# Side-chain chemistry at the interface of a minibinder and a LytTR-type domain

## The starting interface

The starting design was an 81-residue minibinder that lay against an HTH LytTR-type domain-containing protein from Runella, pairing one of its strands with the target and resting its helix alongside. Every structure and every effect on binding described here was predicted by computation, and none was measured.

Target sequence: MNALSHLPNSGNYLVLLRGRLRLRIADIVRLEADRNYTRFVLADGRALLMARTLGSFEKELSSIFFRANKSVLVNRLYIKVFAKDWLEMMDGFGVAVARRRKI

Starting binder sequence: MEEVRVLEFPVRVGREPVTIRIEYLVRRGDPVELRVEIEDPEAIVGLMEGPFKSEEEARREIRRFIDAVRRQIERVERERQ

Computed backbone of the complex, before any changes:
Amino acid sequence: MNALSHLPNSGNYLVLLRGRLRLRIADIVRLEADRNYTRFVLADGRALLMARTLGSFEKELSSIFFRANKSVLVNRLYIKVFAKDWLEMMDGFGVAVARRRKI
Amino acid sequence: MEEVRVLEFPVRVGREPVTIRIEYLVRRGDPVELRVEIEDPEAIVGLMEGPFKSEEEARREIRRFIDAVRRQIERVERERQ
């Protein structure tokens, strides 16, 4: 059985620019709000700035990402520690968890 | 009739220069489609997409976006040191 033929499927990518850009979801560590823009922090240490709001991505990514607070949407695959009021990403980044949000 | 316009802005951040390349599509009577790419050897570092209601609105948003991209590049360079 060739496992590569089953991965990745269309659910493993975030597709932007009407198909011109595809980001593997597993490569996205977190999204951060920057005013009306969204900063993508990638696993290789690079960042991508998108001229869309953080909220516009939340619904599309809700199956794997967790909205920790109004400024940060984190990939659950990269959470190292999850506590009641905070979490720590595998890269050491600390995030406050708003009271109204649960993982 | 469609018209693709390309603008390039060199930006020096840290040890390597980065060129901000802006590509947008202008069509009479239609929203402006916009694609902003910043070329470096390995990745797109900024992405803006339309539609916008006018070319004037698009240019305003491009200026704001370039400033934001510059800040992002500076942040990434600091974190890599």

In the binder's fourth strand, Val45 made backbone hydrogen bonds with target Leu49, and Leu47 with target Leu49 and Ala51. The binder's third strand reached target Leu17, while its helix covered target Tyr37 and Arg39. Each variant was made from, and compared with, the best design so far, called the template. All mutations were in the binder.

## The strand pairing and its flanks

The first variant combined Arg35Glu and Gln72Met. Binder Arg35 had rested against target Leu17, and Gln72, on the helix, had touched and hydrogen-bonded to target Arg39. Computed binding went up, and both mutations entered the template. Glu35 stayed on Leu17 and added a salt bridge to target Arg20, while Met72 lay across target Arg39, Ala47, Leu48 and Leu49. Charge pairing and wider nonpolar contact could each have helped, but their effects were not separated.

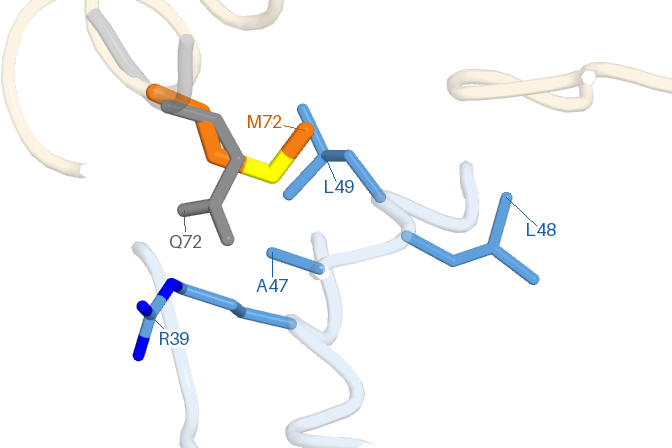
Gln72Met beside target Arg39, Ala47, Leu48 and Leu49, with the old side chain in gray, the new one in orange and target residues in blue. These views use one predicted model apiece and draw its polar contacts as dashes; the discussion ignores those that don't recur across predictions.

Ile44Pro, at a fourth-strand residue that only grazed target Leu48, was paired with Met72Arg, which replaced the methionine on the patch around target Leu49. The result was a large predicted loss, and the binder could not be placed with confidence. Proline may have distorted the strand, and arginine would have brought positive charge onto a largely nonpolar surface beside target Arg39.

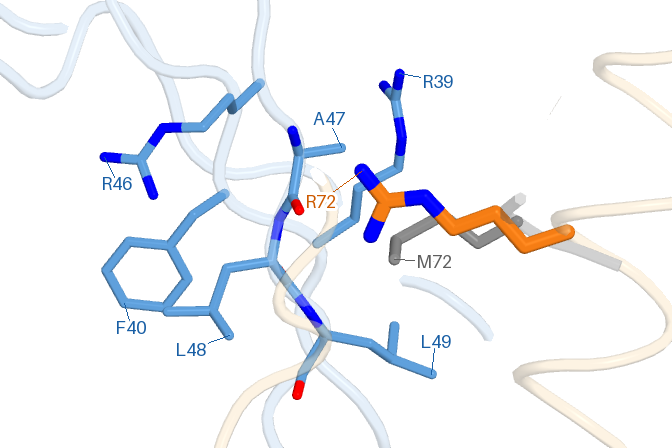
Met72Arg, with the variant laid onto the earlier design's pose, near target Arg39, Ala47, Leu48 and Leu49.

Leu47Gln and Glu49Asp both fell in the fourth strand. Binder Leu47 had packed against target Leu17, Leu48 and Met50, and Glu49 had touched target Leu17 and hydrogen-bonded to its backbone. The predicted effect was strongly negative, with no reliable pose. Glutamine probably suited the hydrophobic surroundings poorly, and the shorter aspartate may have fallen short of the backbone.

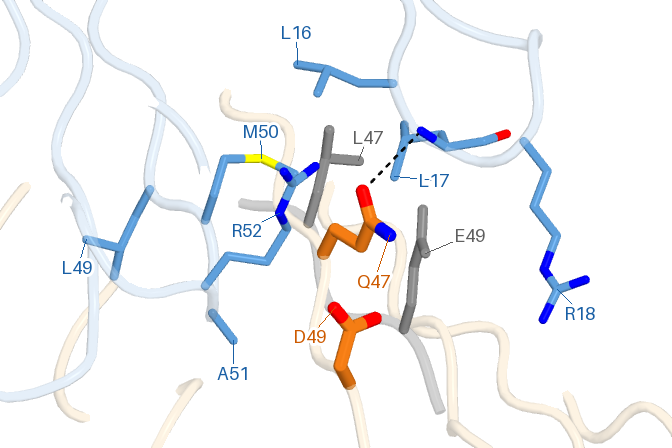
Leu47Gln and Glu49Asp near target Leu17, Arg18, Leu49 and Met50.

Glu35Arg restored the original residue where glutamate had contacted target Leu17 and Arg20. It came with Arg64His, at a helix position that just brushed target Tyr37. Computed binding went down. His64 remained as peripheral as its predecessor, whereas Arg35 now stood close to the like charge of target Arg20. That repulsion was the likelier cause, although it was not tested alone.

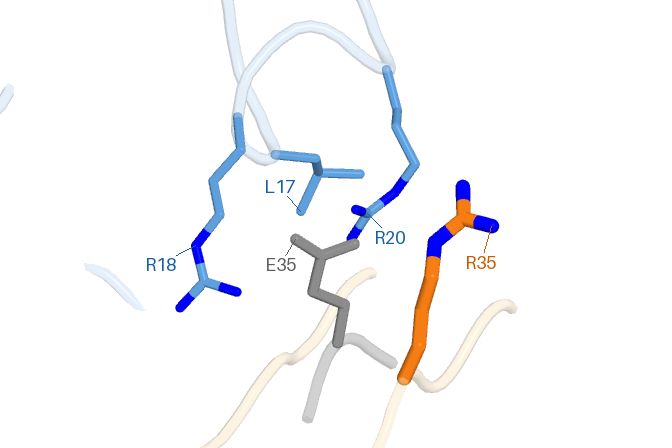
Glu35Arg beside target Leu17, Arg18 and Arg20.

Glu35Tyr and Leu47His put rings in place of the glutamate bridging to target Arg20 and the leucine lying on target Leu17, Leu48 and Met50. This variant gave a predicted loss, and its position on the target was uncertain. Tyrosine could not form the salt bridge, and polar histidine may have fitted badly among nonpolar side chains.

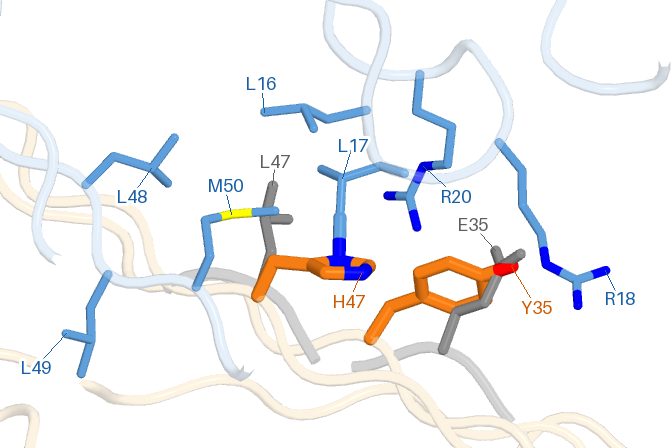
Leu47His and Glu35Tyr near target Leu17, Arg20, Leu48 and Met50.

## Contacts around target Arg18 and Ala51

Glu33Gln changed a third-strand residue that had formed a salt bridge with target Arg18. The predicted effect was negative, and no dependable pose emerged. Because glutamine nearly matches glutamate in shape, the missing charge was the simplest explanation.

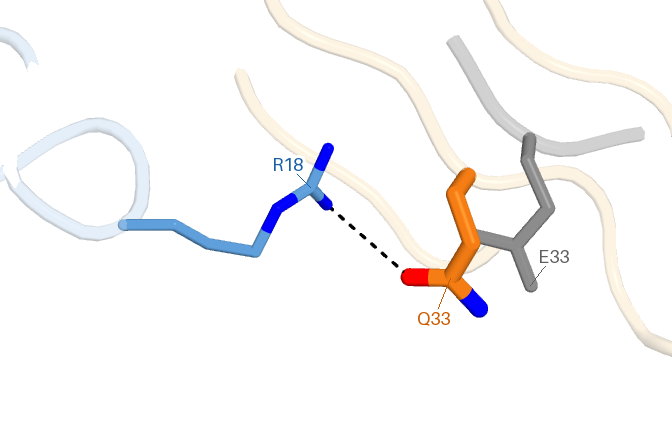
Glu33Gln beside target Arg18.

Met48Trp enlarged a fourth-strand side chain that had rested on target Ala51. Computed binding went down sharply, leaving the arrangement of the complex in doubt. A bulky, rigid indole may not have fitted where flexible methionine did.

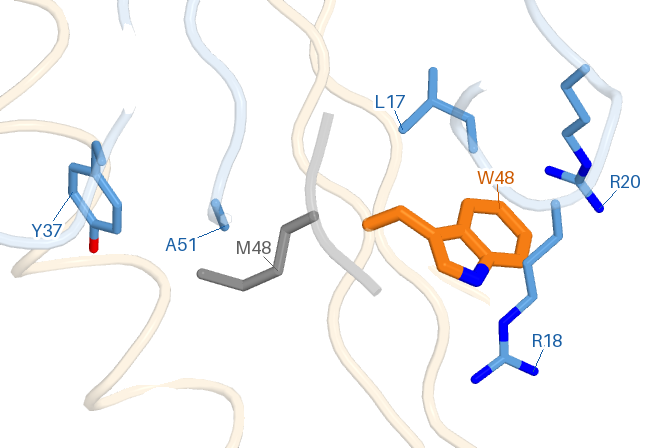
Met48Trp with target Leu17, Arg18, Arg20, Tyr37 and Ala51.

Phe65Arg replaced the helix residue that had packed against target Tyr37, Leu49, Met50 and Ala51. A large predicted loss followed, without a trustworthy pose. The mutation traded an aromatic ring for a charge on a hydrophobic surface, where shedding water from arginine would probably have been costly.

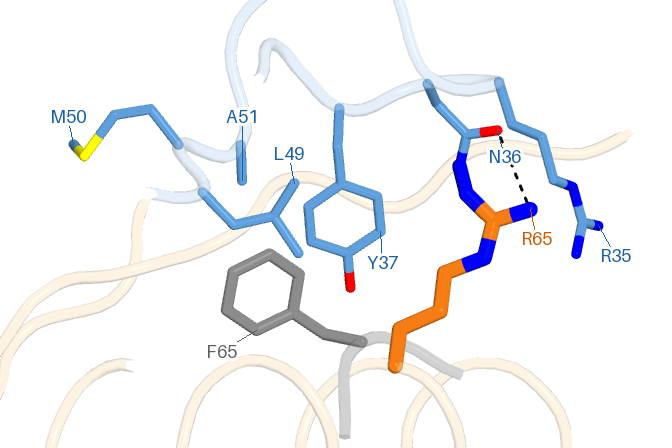
Phe65Arg near target Tyr37, Leu49, Met50 and Ala51.

Glu33Ser and Glu49Lys removed both the glutamate paired with target Arg18 and the one bonded to the backbone of target Leu17. The predicted effect was severely negative, and the binder's placement was unresolved. Serine lacks the charge for the bridge, and lysine cannot accept a hydrogen bond. The added positive charge may also have been unwelcome near Arg18.

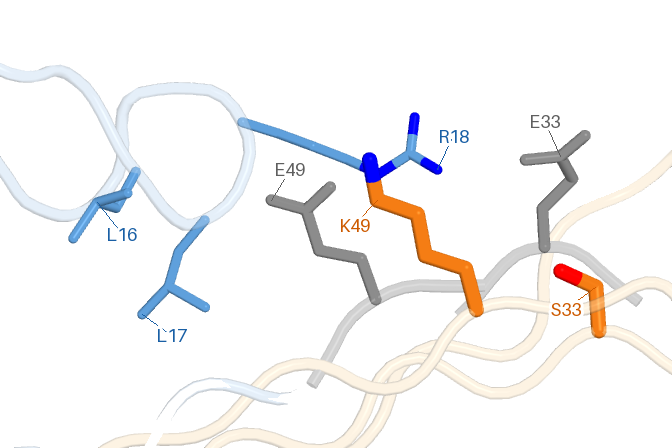
Glu49Lys and Glu33Ser near target Leu16, Leu17 and Arg18.

## The surface from target Leu17 to Arg46

Glu37Leu altered a third-strand residue that had lain against target Leu17 and formed a salt bridge with target Arg20. Computed binding was essentially unchanged, and the template was retained. Leucine made only marginal contact with Leu17. The bridge appeared dispensable, perhaps because binder Glu35 also paired with Arg20.

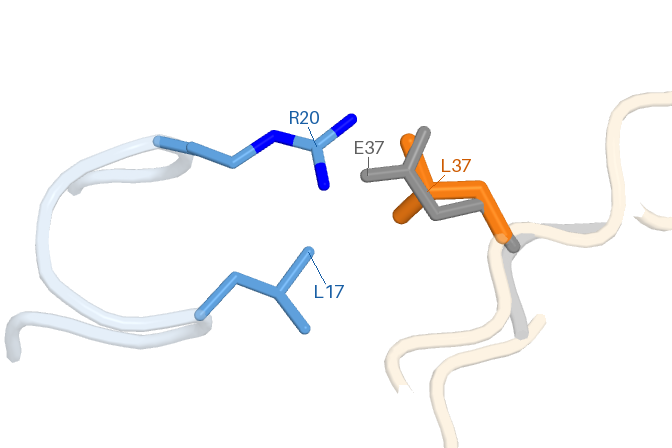
Glu37Leu beside target Leu17 and Arg20.

Val4Arg, at a first-strand position with no persistent target contact, accompanied Leu47Val, at the leucine on target Leu17, Leu48 and Met50. The pair produced a predicted gain and was carried forward. Arg4 likewise made no lasting contact. Val47 gave up Leu48 but kept the other packing and the backbone hydrogen bonds. Elsewhere, binder Ile38 met target Arg20, Ile44 met target Leu21, and Glu42 gained a backbone hydrogen bond to target Arg46, while Glu35 lost its contacts with Leu17 and Arg20. Valine is nonpolar and favors strands, so it may have let the pairing settle differently, though a contribution from Arg4 could not be excluded.

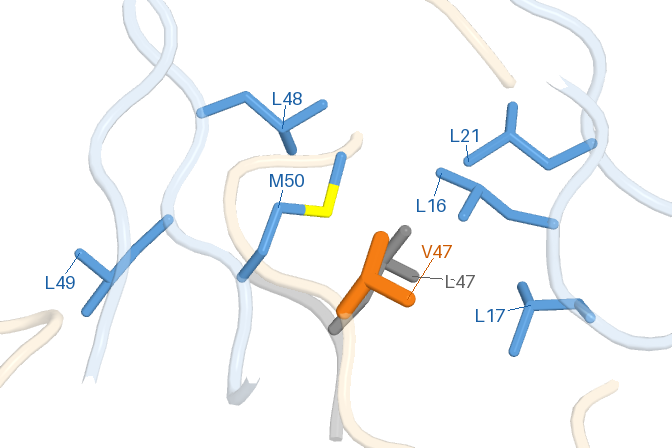
Leu47Val among target Leu17, Leu21, Leu48, Leu49 and Met50.

Glu42Asp shortened the loop residue with the backbone hydrogen bond to target Arg46, and Met48Arg replaced the methionine on target Ala51. Computed binding went far down, and the model gave no secure pose. Arginine, like tryptophan before it, may have been a poor match for the small nonpolar contact at Ala51, but the loop mutation could also have contributed.

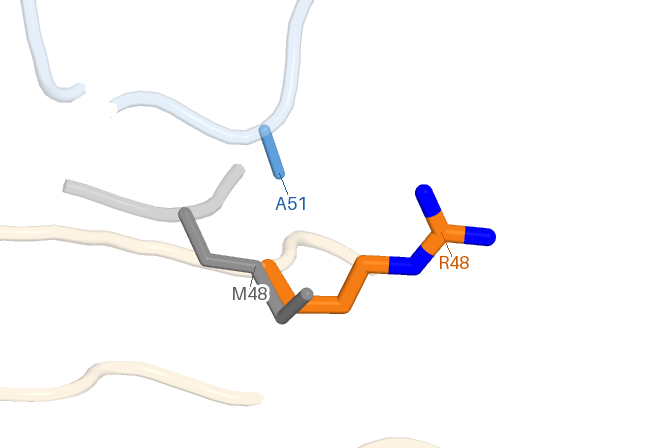
Met48Arg beside target Ala51.

## The helix and the paired strands

Arg71Met removed a positive charge on the helix that had stood near target Arg35. The predicted effect was neutral, so the mutation was not adopted. Met71 found no stable partner, which suggested that the repulsion had been weak and the position peripheral.

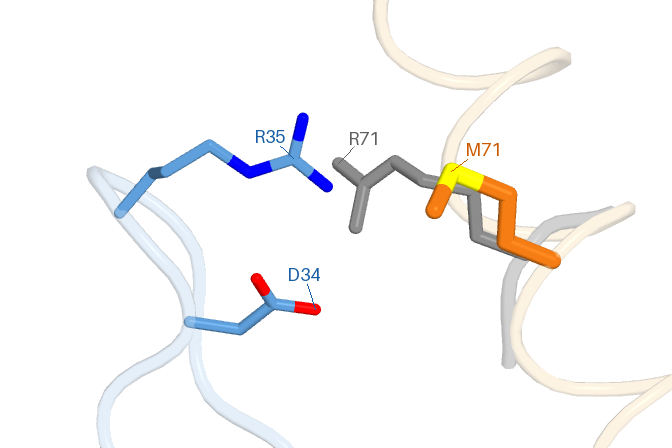
Arg71Met near target Asp34 and Arg35.

Val45Thr and Glu49Tyr changed the valine paired through its backbone with target Leu49 and the glutamate hydrogen-bonded to the backbone of target Leu17. The predicted loss was large, and the pose could not be established. Threonine could in principle have kept the backbone bonds, so suspicion fell more on tyrosine. Aspartate, lysine and tyrosine at binder position 49 had all accompanied large predicted losses, consistent with a need for both the reach and the carboxylate of glutamate, although none was tried alone.

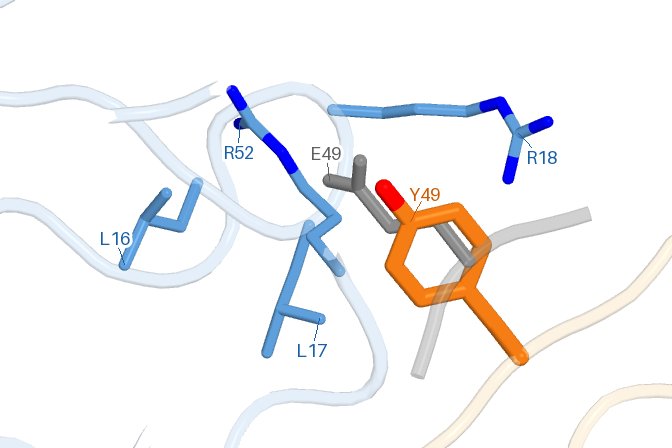
Glu49Tyr near target Leu16, Leu17, Arg18 and Arg52.

Val36Trp was combined with Phe65Ile. Binder Val36 had touched target Leu17 and made a backbone hydrogen bond to target Arg20. Phe65 had covered target Tyr37, Leu49, Met50 and Ala51, with a backbone hydrogen bond to Tyr37. The predicted effect was heavily negative, with no convincing placement. Isoleucine, though hydrophobic, may have lacked the ring's broad face, or tryptophan may have crowded the third strand.

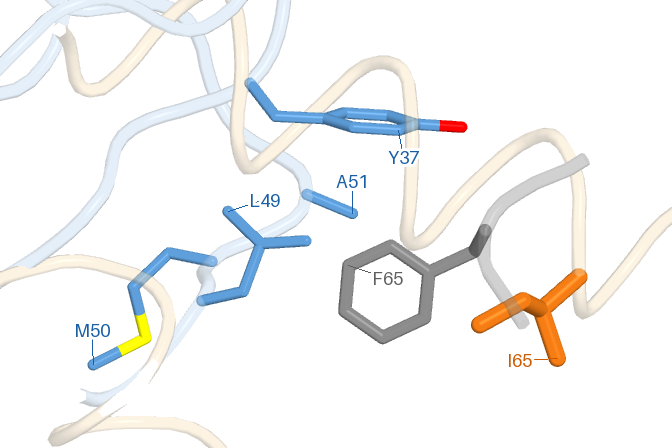
Phe65Ile, with the variant laid onto the earlier design's pose, near target Tyr37, Leu49, Met50 and Ala51.

## The start of the fourth strand

Ala43Gly removed a methyl group from a residue that had no consistent target contact. Computed binding went up, and the variant became the template. Gly43 only skimmed target Arg46. Binder Glu35 came to rest on target Leu17 and Arg18, and binder Arg27 approached the like charge of Arg18, while the Ile38 packing and the Glu42 backbone bond disappeared. These contacts did not clearly explain the result; added backbone freedom was one possibility.

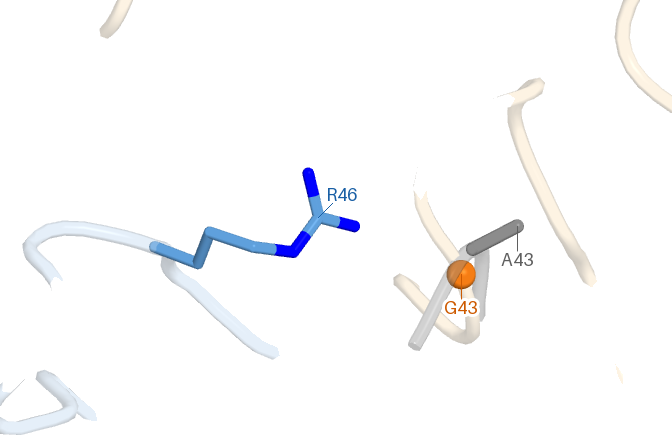
Ala43Gly beside target Arg46.

Ile44Pro was then made alone, at a residue that now packed against target Leu21. It brought a predicted loss. Proline still touched Leu21, but binder Asp40 and Glu42 lost their salt bridges to target Arg46, and Phe65 left target Met50. A new bridge from binder Glu23 to target Arg20 and a restored Glu42 backbone bond apparently did not compensate. As suspected when it accompanied Met72Arg, proline's constrained backbone may have disturbed the strand.

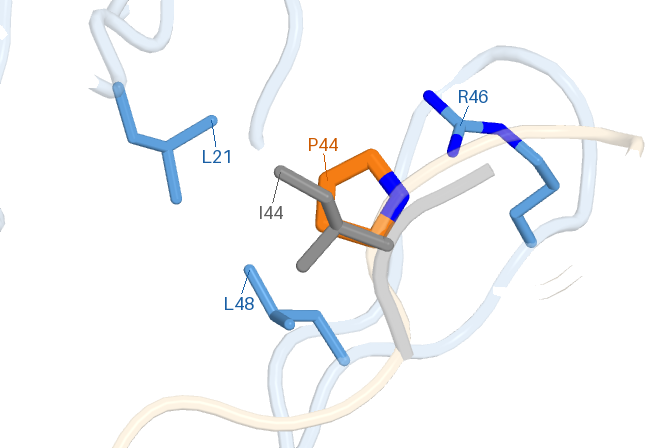
Ile44Pro near target Leu21, Arg46 and Leu48.

## The interface as a whole

The best design carried Val4Arg, Arg35Glu, Ala43Gly, Leu47Val and Gln72Met. It showed a large predicted gain over the starting design, and its interface was modelled with confidence.

Final binder sequence: MEERRVLEFPVRVGREPVTIRIEYLVRRGDPVELEVEIEDPEGIVGVMEGPFKSEEEARREIRRFIDAVRRMIERVERERQ

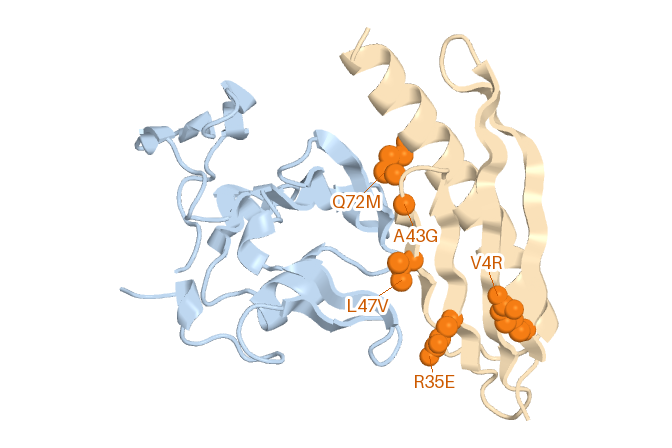
The whole final complex, with the target in pale blue, the binder in pale orange and the side chains that differ from the start as orange spheres.

The predictions favored a binder that paired its backbone with target Leu49 and Ala51 through positions 45 and 47, and covered the surrounding surface with well-fitted nonpolar side chains. These were valine at 47 on target Leu17 and Met50, methionine at 48 on target Ala51, phenylalanine at 65 against target Tyr37 and Leu49, and methionine at 72 between target Arg39 and Leu49. The preferences at 47 and 72 rested on paired mutations. Glycine was favored over alanine at 43.

Around this core, the predictions favored acidic residues facing the target's arginines: binder Glu35 toward Arg18 and Arg20, and Asp40 and Glu42 toward Arg46. Glutamate was also preferred at 49, for the backbone of target Leu17, and at 33, although its bridge was not among the final contacts. Binder positions 37 and 71 each tolerated a nonpolar replacement. The features to avoid, on the same computed evidence, were proline at 44, tryptophan at 48 and arginine at 65, and less certainly polar residues at 47 and positive charge at 35, 48, 49 or 72.